# Changing a minibinder against zinc resistance-associated protein

The starting design is a 63-residue helical minibinder that lays its second helix against zinc resistance-associated protein from Pseudomonadota. All structures and effects described here come from computation, not experiment.

Target: MKTTLMKALGMLALGLMTGGAQADWNRGGPAYTQTRHQSQQIDARQDRQAERIRTARRTGQLTRSELRALMNEQHEIRAMERRFRADGVIKPREYRHLDRALDTASRHIRAEAHDRQARSAYGHPSRFN

Starting design: MSEAEERRRRARALRREIDRFLRDAEAYRERAAQGINPEVESSGDDLELRQFLIKQKLSRLLQ

Computed backbone of the complex, before any changes:
């Protein structure tokens, strides 16, 4: 019964794509599906980054000031994603913007949480690229 | 196991997580009213992160 219910929901979605003339007018009927997929990927990346921040804070790898900076960045990315999704479609340039922002945030988490090696490396400052 | 059963299972788990968060947030408010110290600050920080994660999980569940 419950498996039948999920199949019915799946068949309903297929019915909309095949029998839904409004999706045909926009040859980008898949554009809304792509935006949902992209948004799910962005959300998953943010979840992983937030978990990394939480773990780093709990294990003493972040000062409170560093935590604040990292979380402000996460909130800004979330706000940006909401703005780009406002009309139901994330444009390619908007997605690239989010992707770059998430990459930058990941780098900042790494630098603040794990950078004891850079601090102790060989008695002189070094740079990682 | 069906996809519908998995989704309902995730919904129940998230509901329990939200209930725990709300209880912990209330306890935090009571402790913060008695004074701020490093342990209270750490608990508040963790609650903020838990809230962020809960909002993300809810968003995915509703998609």
């Amino acid at each position: 019964m419950k498996t039948t219910l999920m199949k019915a929901l799946g068949m309903l979605a297929l019915g909309l794509m095949t029998g839904g003339a409004q999706a045909d007018w926009n040859r980008g009927g898949p554009a809304y599906t792509q935006t949902r997929h992209q948004s799910q990927q962005i959300d998953a990346r943010q979840d992983r980054q937030a978990e990394r921040i939480r773990t780093a804070r709990r294990t003493g790898q972040l000062t409170r000031s560093e935590l604040r900076a990292l979380m402000n960045e996460q909130h800004e990315i979330r706000a940006m994603e909401r703005r780009f999704r406002a009309d139901g479609v994330i444009k390619p340039r908007e997605y690239r913007h989010l992707d770059r922002a998430l990459d930058t945030a990941s780098r900042h988490i790494r630098a603040e949480a794990h950078d004891r090696q850079a601090r102790s490396a060989y008695g002189h400052p070094s740079r990682f690229n | 196991m069906s996809e519908a059963e998995e989704r309902r299972r995730r919904a129940r788990a998230l509901r329990r997580e939200i209930d725990r968060f709300l209880r912990d947030a209330e306890a935090y408010r009571e402790r913060a009213a008695q004074g701020i110290n490093p342990e209270v600050e750490s608990s508040g920080d963790d609650l903020e992160l838990r809230q962020f994660l809960i909002k993300q999980k809810l968003s995915r569940l509703l998609q």

The binder's E41, D45, D46 and E48 form salt bridges with target arginines, its L49, F52 and L53 lie against the target's helices, and its Q56, R60 and Q63 add polar contacts. Each mutant carries one binder change and is compared with the parent sequence, the best design up to that point.

## L to E at position 49

Q: What does an acid do here?

A: The predicted effect is strongly negative. L49 rests against target I53, R54 and M71, whereas the mutant cannot be placed reliably. A charge probably suits this largely nonpolar patch poorly.

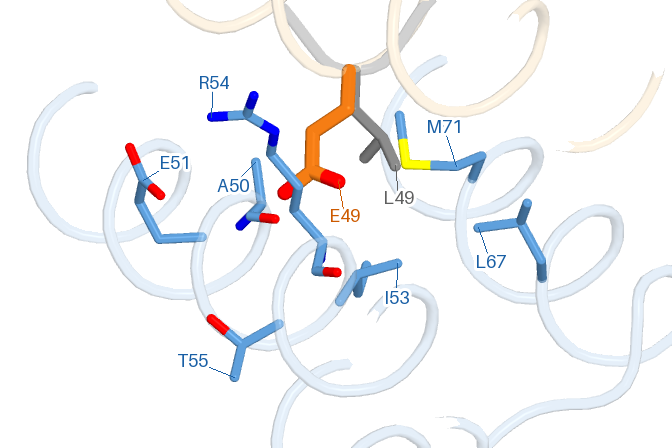
L to E at position 49 near target I53, R54 and M71, with the old side chain gray, the new one orange and target residues blue. Dashes in these pictures mark polar contacts in a single prediction; the text counts only contacts that most of the models share.

## A to G at position 4

Q: Does this methyl group matter?

A: The mutant scores level with the parent sequence. The binder moves, but neither residue at this first-helix position keeps contact with the target.

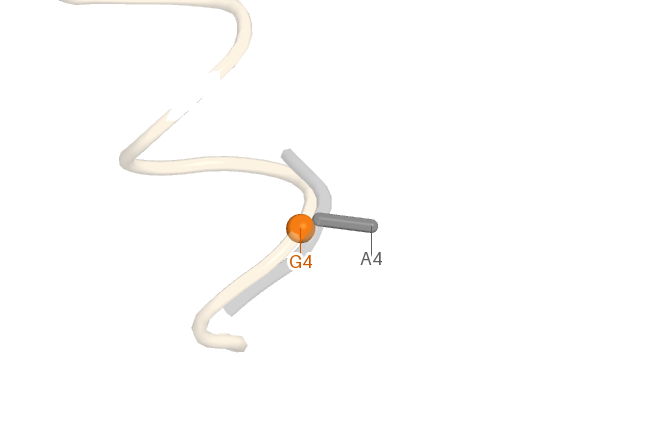
A to G at position 4, with no target residue close enough to draw.

## L to F at position 49

Q: How does an aromatic ring compare?

A: Predicted affinity decreases. Leucine's contacts with target I53, R54 and M71 give way to an uncertain arrangement. Phenylalanine is also hydrophobic, so shape seems to matter alongside polarity.

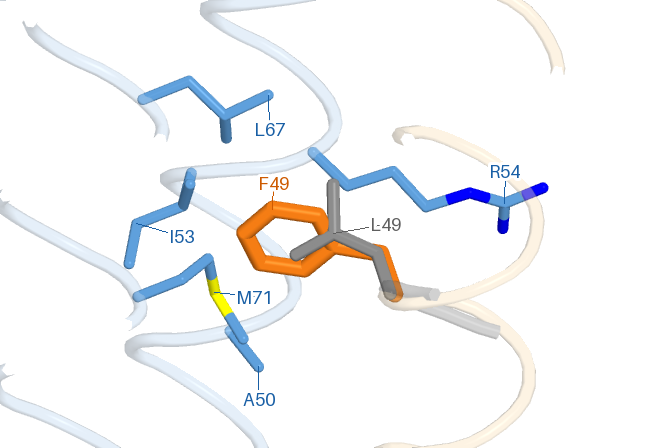
L to F at position 49, near target I53, R54 and M71.

## E to Y at position 41

Q: What follows from exchanging this acid for tyrosine?

A: The mutant is a poorer predicted binder, with no dependable placement. E41 pairs with target R64, a salt bridge that neutral tyrosine cannot form.

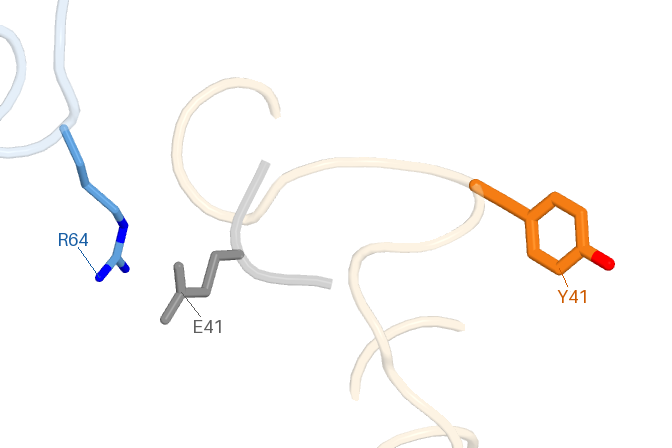
E to Y at position 41, beside target R64.

## D to W at position 46

Q: How does tryptophan fare here?

A: The modelled interaction gets much weaker, and the docking becomes uncertain. D46 forms a salt bridge with target R54, and a bulky neutral ring probably cannot replace it.

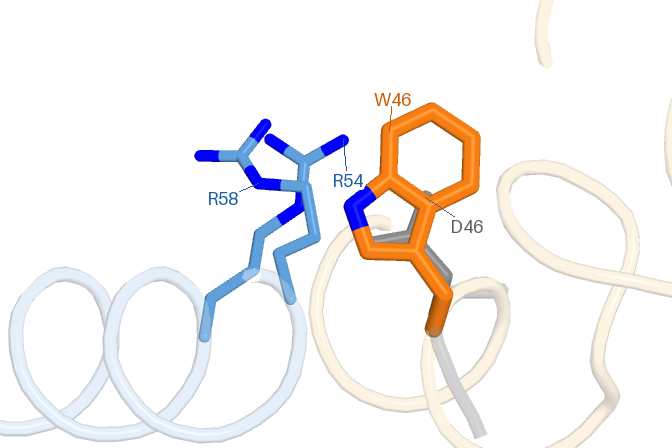
D to W at position 46, near target R54 and R58.

## L to Q at position 53

Q: What does a polar side chain do here?

A: Predicted affinity increases, and this mutant becomes the parent sequence. L53 lies against target D47, A50 and E51. Glutamine keeps the A50 contact and hydrogen-bonds to E51, plausibly suiting these acidic surroundings better. As the binder shifts, its D46 and R60 gain salt bridges to target R58 and D43, respectively, while its F52 leaves target A50.

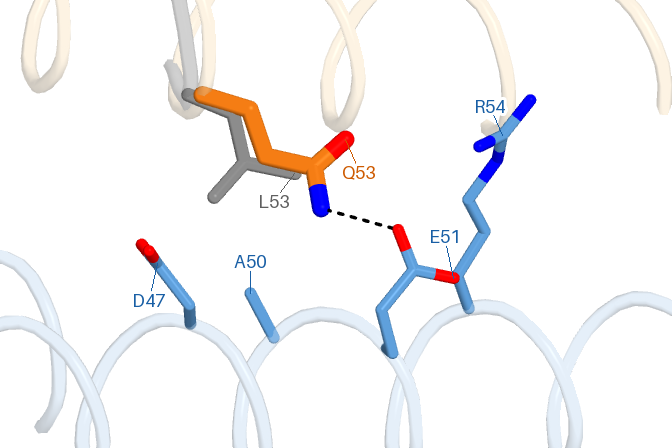
L to Q at position 53, near target D47, A50 and E51.

## D to F at position 46

Q: What about a smaller ring than tryptophan?

A: This mutant scores far below the parent sequence and has no reliable placement. D46 now pairs with both R54 and R58 of the target. Both aromatic changes remove its charge and add bulk, so either could be responsible.

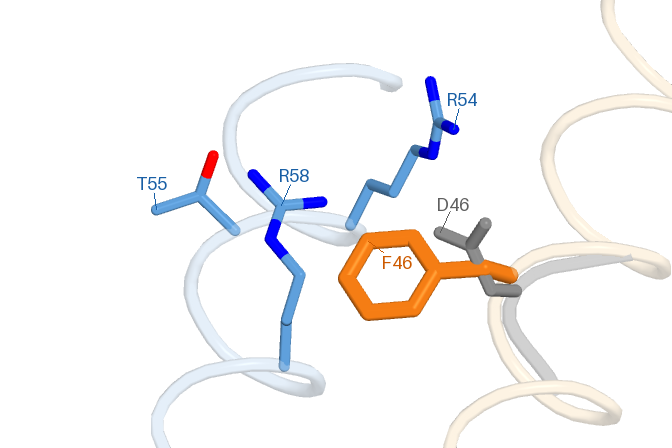
D to F at position 46, near target R54 and R58.

## L to W at position 61

Q: What does a larger hydrophobic residue do here?

A: The predicted effect is negative. L61 touches target L12, while tryptophan reaches L16 and G20. The binder moves and gains first-helix contacts, but its R60 loses the salt bridge to target D47. The added contacts apparently do not compensate.

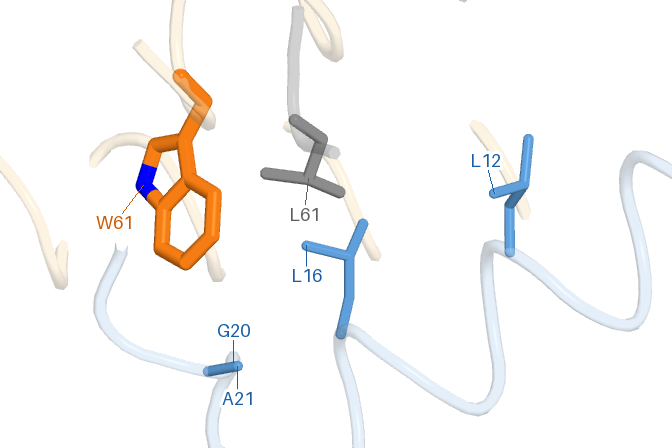
L to W at position 61, near target L12, L16 and G20.

## L to A at position 58

Q: What happens when this side chain is shortened?

A: The modelled interaction gets weaker. Leucine touches target A8 and L12, alanine only L12. The shifted binder gains first-helix contacts, yet the lost hydrophobic bulk seems to matter more.

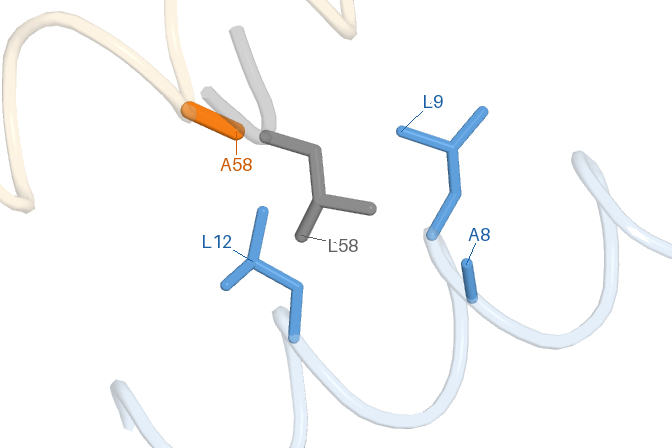
L to A at position 58, near target A8, L9 and L12.

## D to Q at position 45

Q: How does a neutral amide compare with this acid?

A: Predicted affinity decreases sharply, and the mutant's placement is unclear. D45 touches target L67 and forms salt bridges with R57 and R64, which likely call for a negative charge.

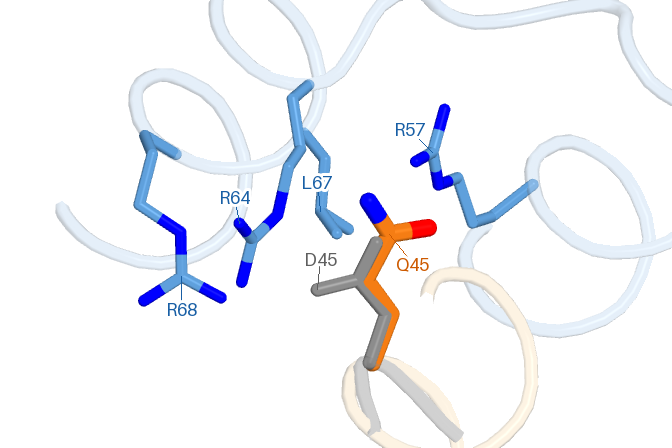
D to Q at position 45, near target R57, R64 and L67.

## E to A at position 41

Q: What does alanine do here?

A: The mutant scores below the parent sequence. The salt bridge to target R64 disappears and alanine makes no steady contact, although binder F52 regains target A50. Together with the tyrosine result, this suggests the charge is useful.

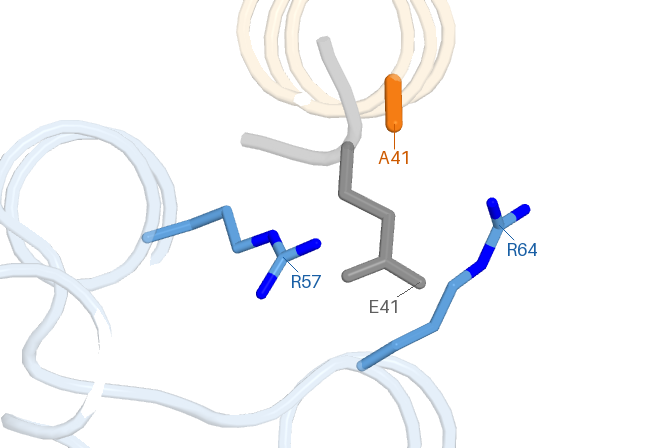
E to A at position 41, near target R57 and R64.

## D to T at position 45

Q: How does a short polar residue fare?

A: The mutant is a much poorer predicted binder, with uncertain docking. Like glutamine, threonine cannot form salt bridges with target R57 and R64, so polarity alone appears insufficient.

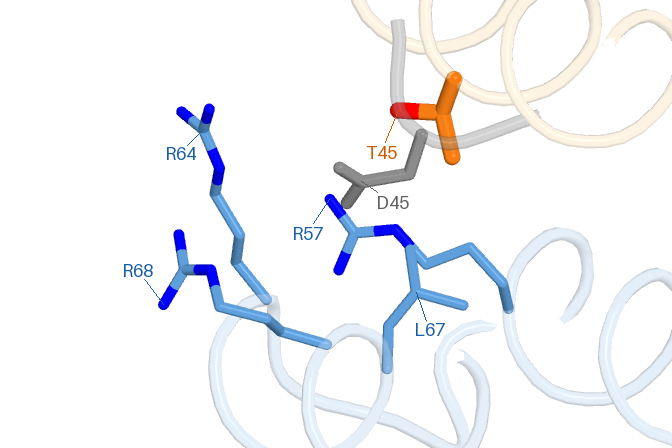
D to T at position 45, near target R57, R64 and L67.

## Q to F at position 56

Q: What follows from trading this amide for a ring?

A: Predicted affinity is about unchanged, and the parent sequence stays. Q56 hydrogen-bonds to target R78, while phenylalanine lies against D43, Q46, D47 and R78. The binder shifts, gaining hydrogen bonds to target H75 and D43 but losing the salt bridge from its D46 to target R58. Gains and losses may cancel.

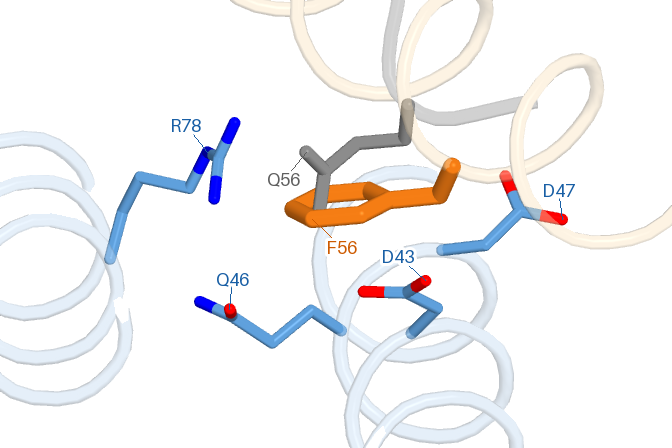
Q to F at position 56, near target D43, Q46, D47 and R78.

## R to K at position 50

Q: What happens when one positive residue replaces another?

A: The predicted effect is strongly negative, with no trustworthy placement. Binder R50 lies against target R54 despite their like charges. Arginines can stack in a way lysine cannot, but the contacts do not clearly explain so large a loss.

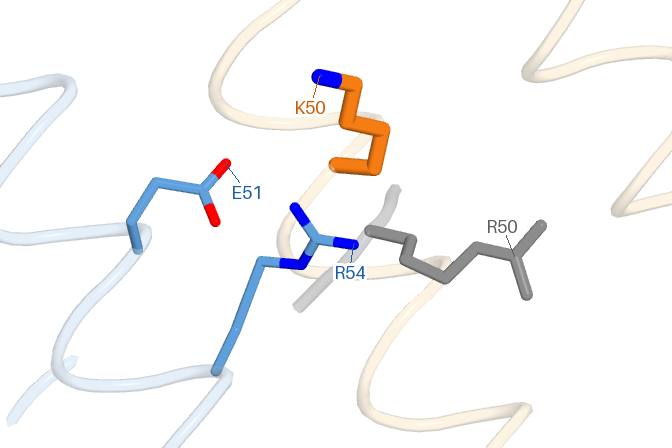
R to K at position 50, near target E51 and R54.

## Q to I at position 56

Q: How does a branched hydrophobic residue fare?

A: The modelled interaction gets much stronger, and this mutant becomes the parent sequence. Isoleucine trades the hydrogen bond to target R78 for contacts with D43, Q46, D47 and R78. Phenylalanine reaches the same residues, so isoleucine's compact shape may fit their carbon-rich stems better.

The binder also shifts. Its F52 gains target A50 and R78, and its Q53 hydrogen-bonds to target D47, while its R60 loses both salt bridges and its Q63 loses a hydrogen bond to target R85.

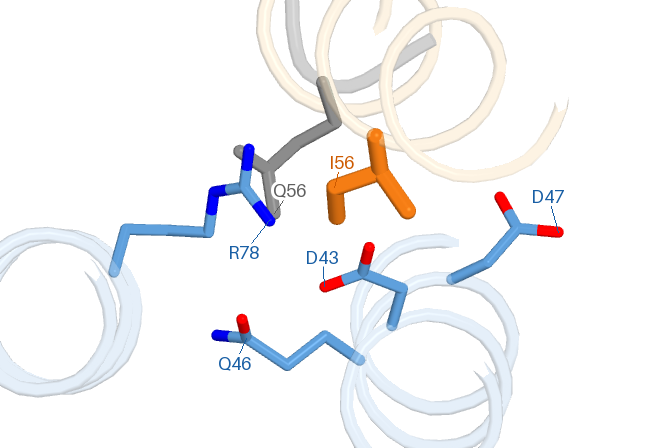
Q to I at position 56, near target D43, Q46, D47 and R78.

## F to H at position 52

Q: What does a polar ring do here?

A: It scores far below the parent sequence, and its docking is doubtful. F52 nestles among target A50, Q74, H75 and R78, a space that smaller, more polar histidine probably fills poorly.

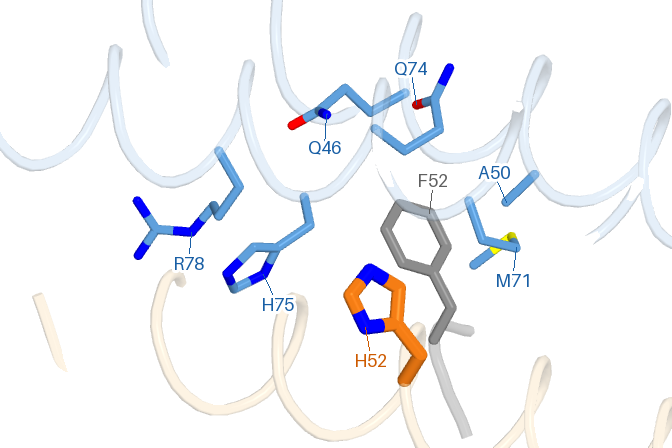
F to H at position 52, near target A50, Q74, H75 and R78.

## R to S at position 60

Q: How does serine compare with this arginine?

A: The mutant is a better predicted binder and becomes the parent sequence. R60, by now without salt bridges, simply touches target D43, as serine does. Binder K57 takes over target D47 from I56, forming a salt bridge, and binder Q63 regains its hydrogen bond to target R85. The smaller residue may give these neighbours room.

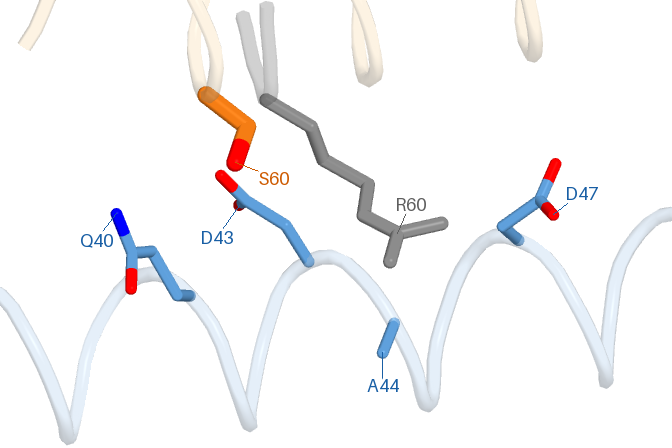
R to S at position 60, near target D43 and D47.

## Q to S at position 63

Q: What does shortening the last residue do?

A: The predicted effect is neutral, and the parent sequence stays. Q63 touches target R36 and hydrogen-bonds to D43 and R85, whereas serine only grazes R36, Q40 and R85. These terminal contacts seem to contribute little.

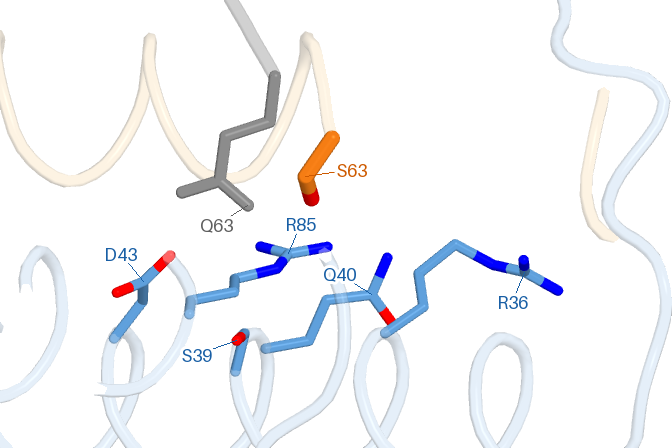
Q to S at position 63, near target R36, Q40, D43 and R85.

## K to D at position 57

Q: What follows from reversing this charge?

A: Predicted affinity decreases greatly. K57 pairs with target D47, while aspartate finds no steady partner and may be repelled. The binder moves, losing the hydrogen bonds from its Q53 to target D47 and the salt bridge from its D46 to target R58.

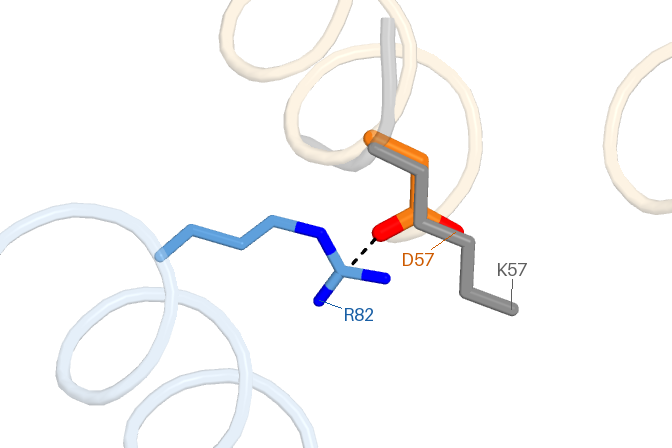
K to D at position 57, with target R82 drawn.

## The resulting design

The best design carries L to Q at position 53, Q to I at position 56 and R to S at position 60. It is a far better predicted binder than the start, with a confidently modelled interface.

Final design: MSEAEERRRRARALRREIDRFLRDAEAYRERAAQGINPEVESSGDDLELRQFQIKIKLSSLLQ

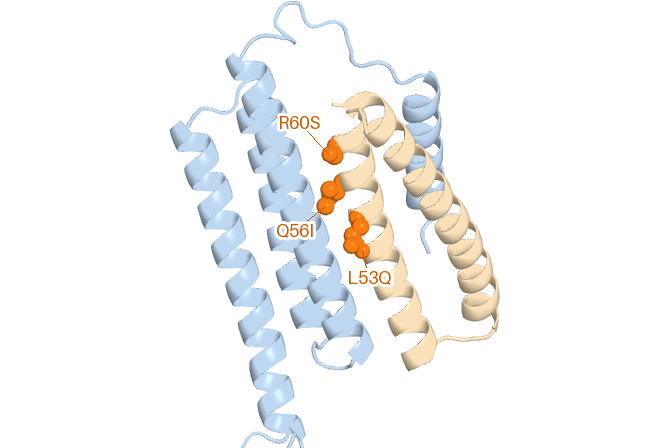
The final complex, with the target pale blue, the binder pale orange and the changed side chains as orange spheres.

## What this target wants from a binder

The predictions favor aspartates at binder positions 45 and 46, facing target R54, R57, R58 and R64. Glutamate at 41 is also preferred, although it makes no steady contact in the final model. Opposite the target's acidic D47 and E51, they favor hydrogen-bonding glutamine at 53 and positive lysine at 57, with a small serine nearby at 60.

The binder's hydrophobic core of contacts is L49, F52 and I56, supported by L58 and L61 against target L12 and L16. Arginine is preferred at 50 for unclear reasons, while positions 4 and 63 tolerate the smaller residues tried.

The predictions argue against neutralizing the acids at 41, 45 and 46, placing an acid at 49 or 57, making 52 polar, shrinking 58, or putting large rings at 49 or 61. Shape and matching charge appear to count for more than added contact alone.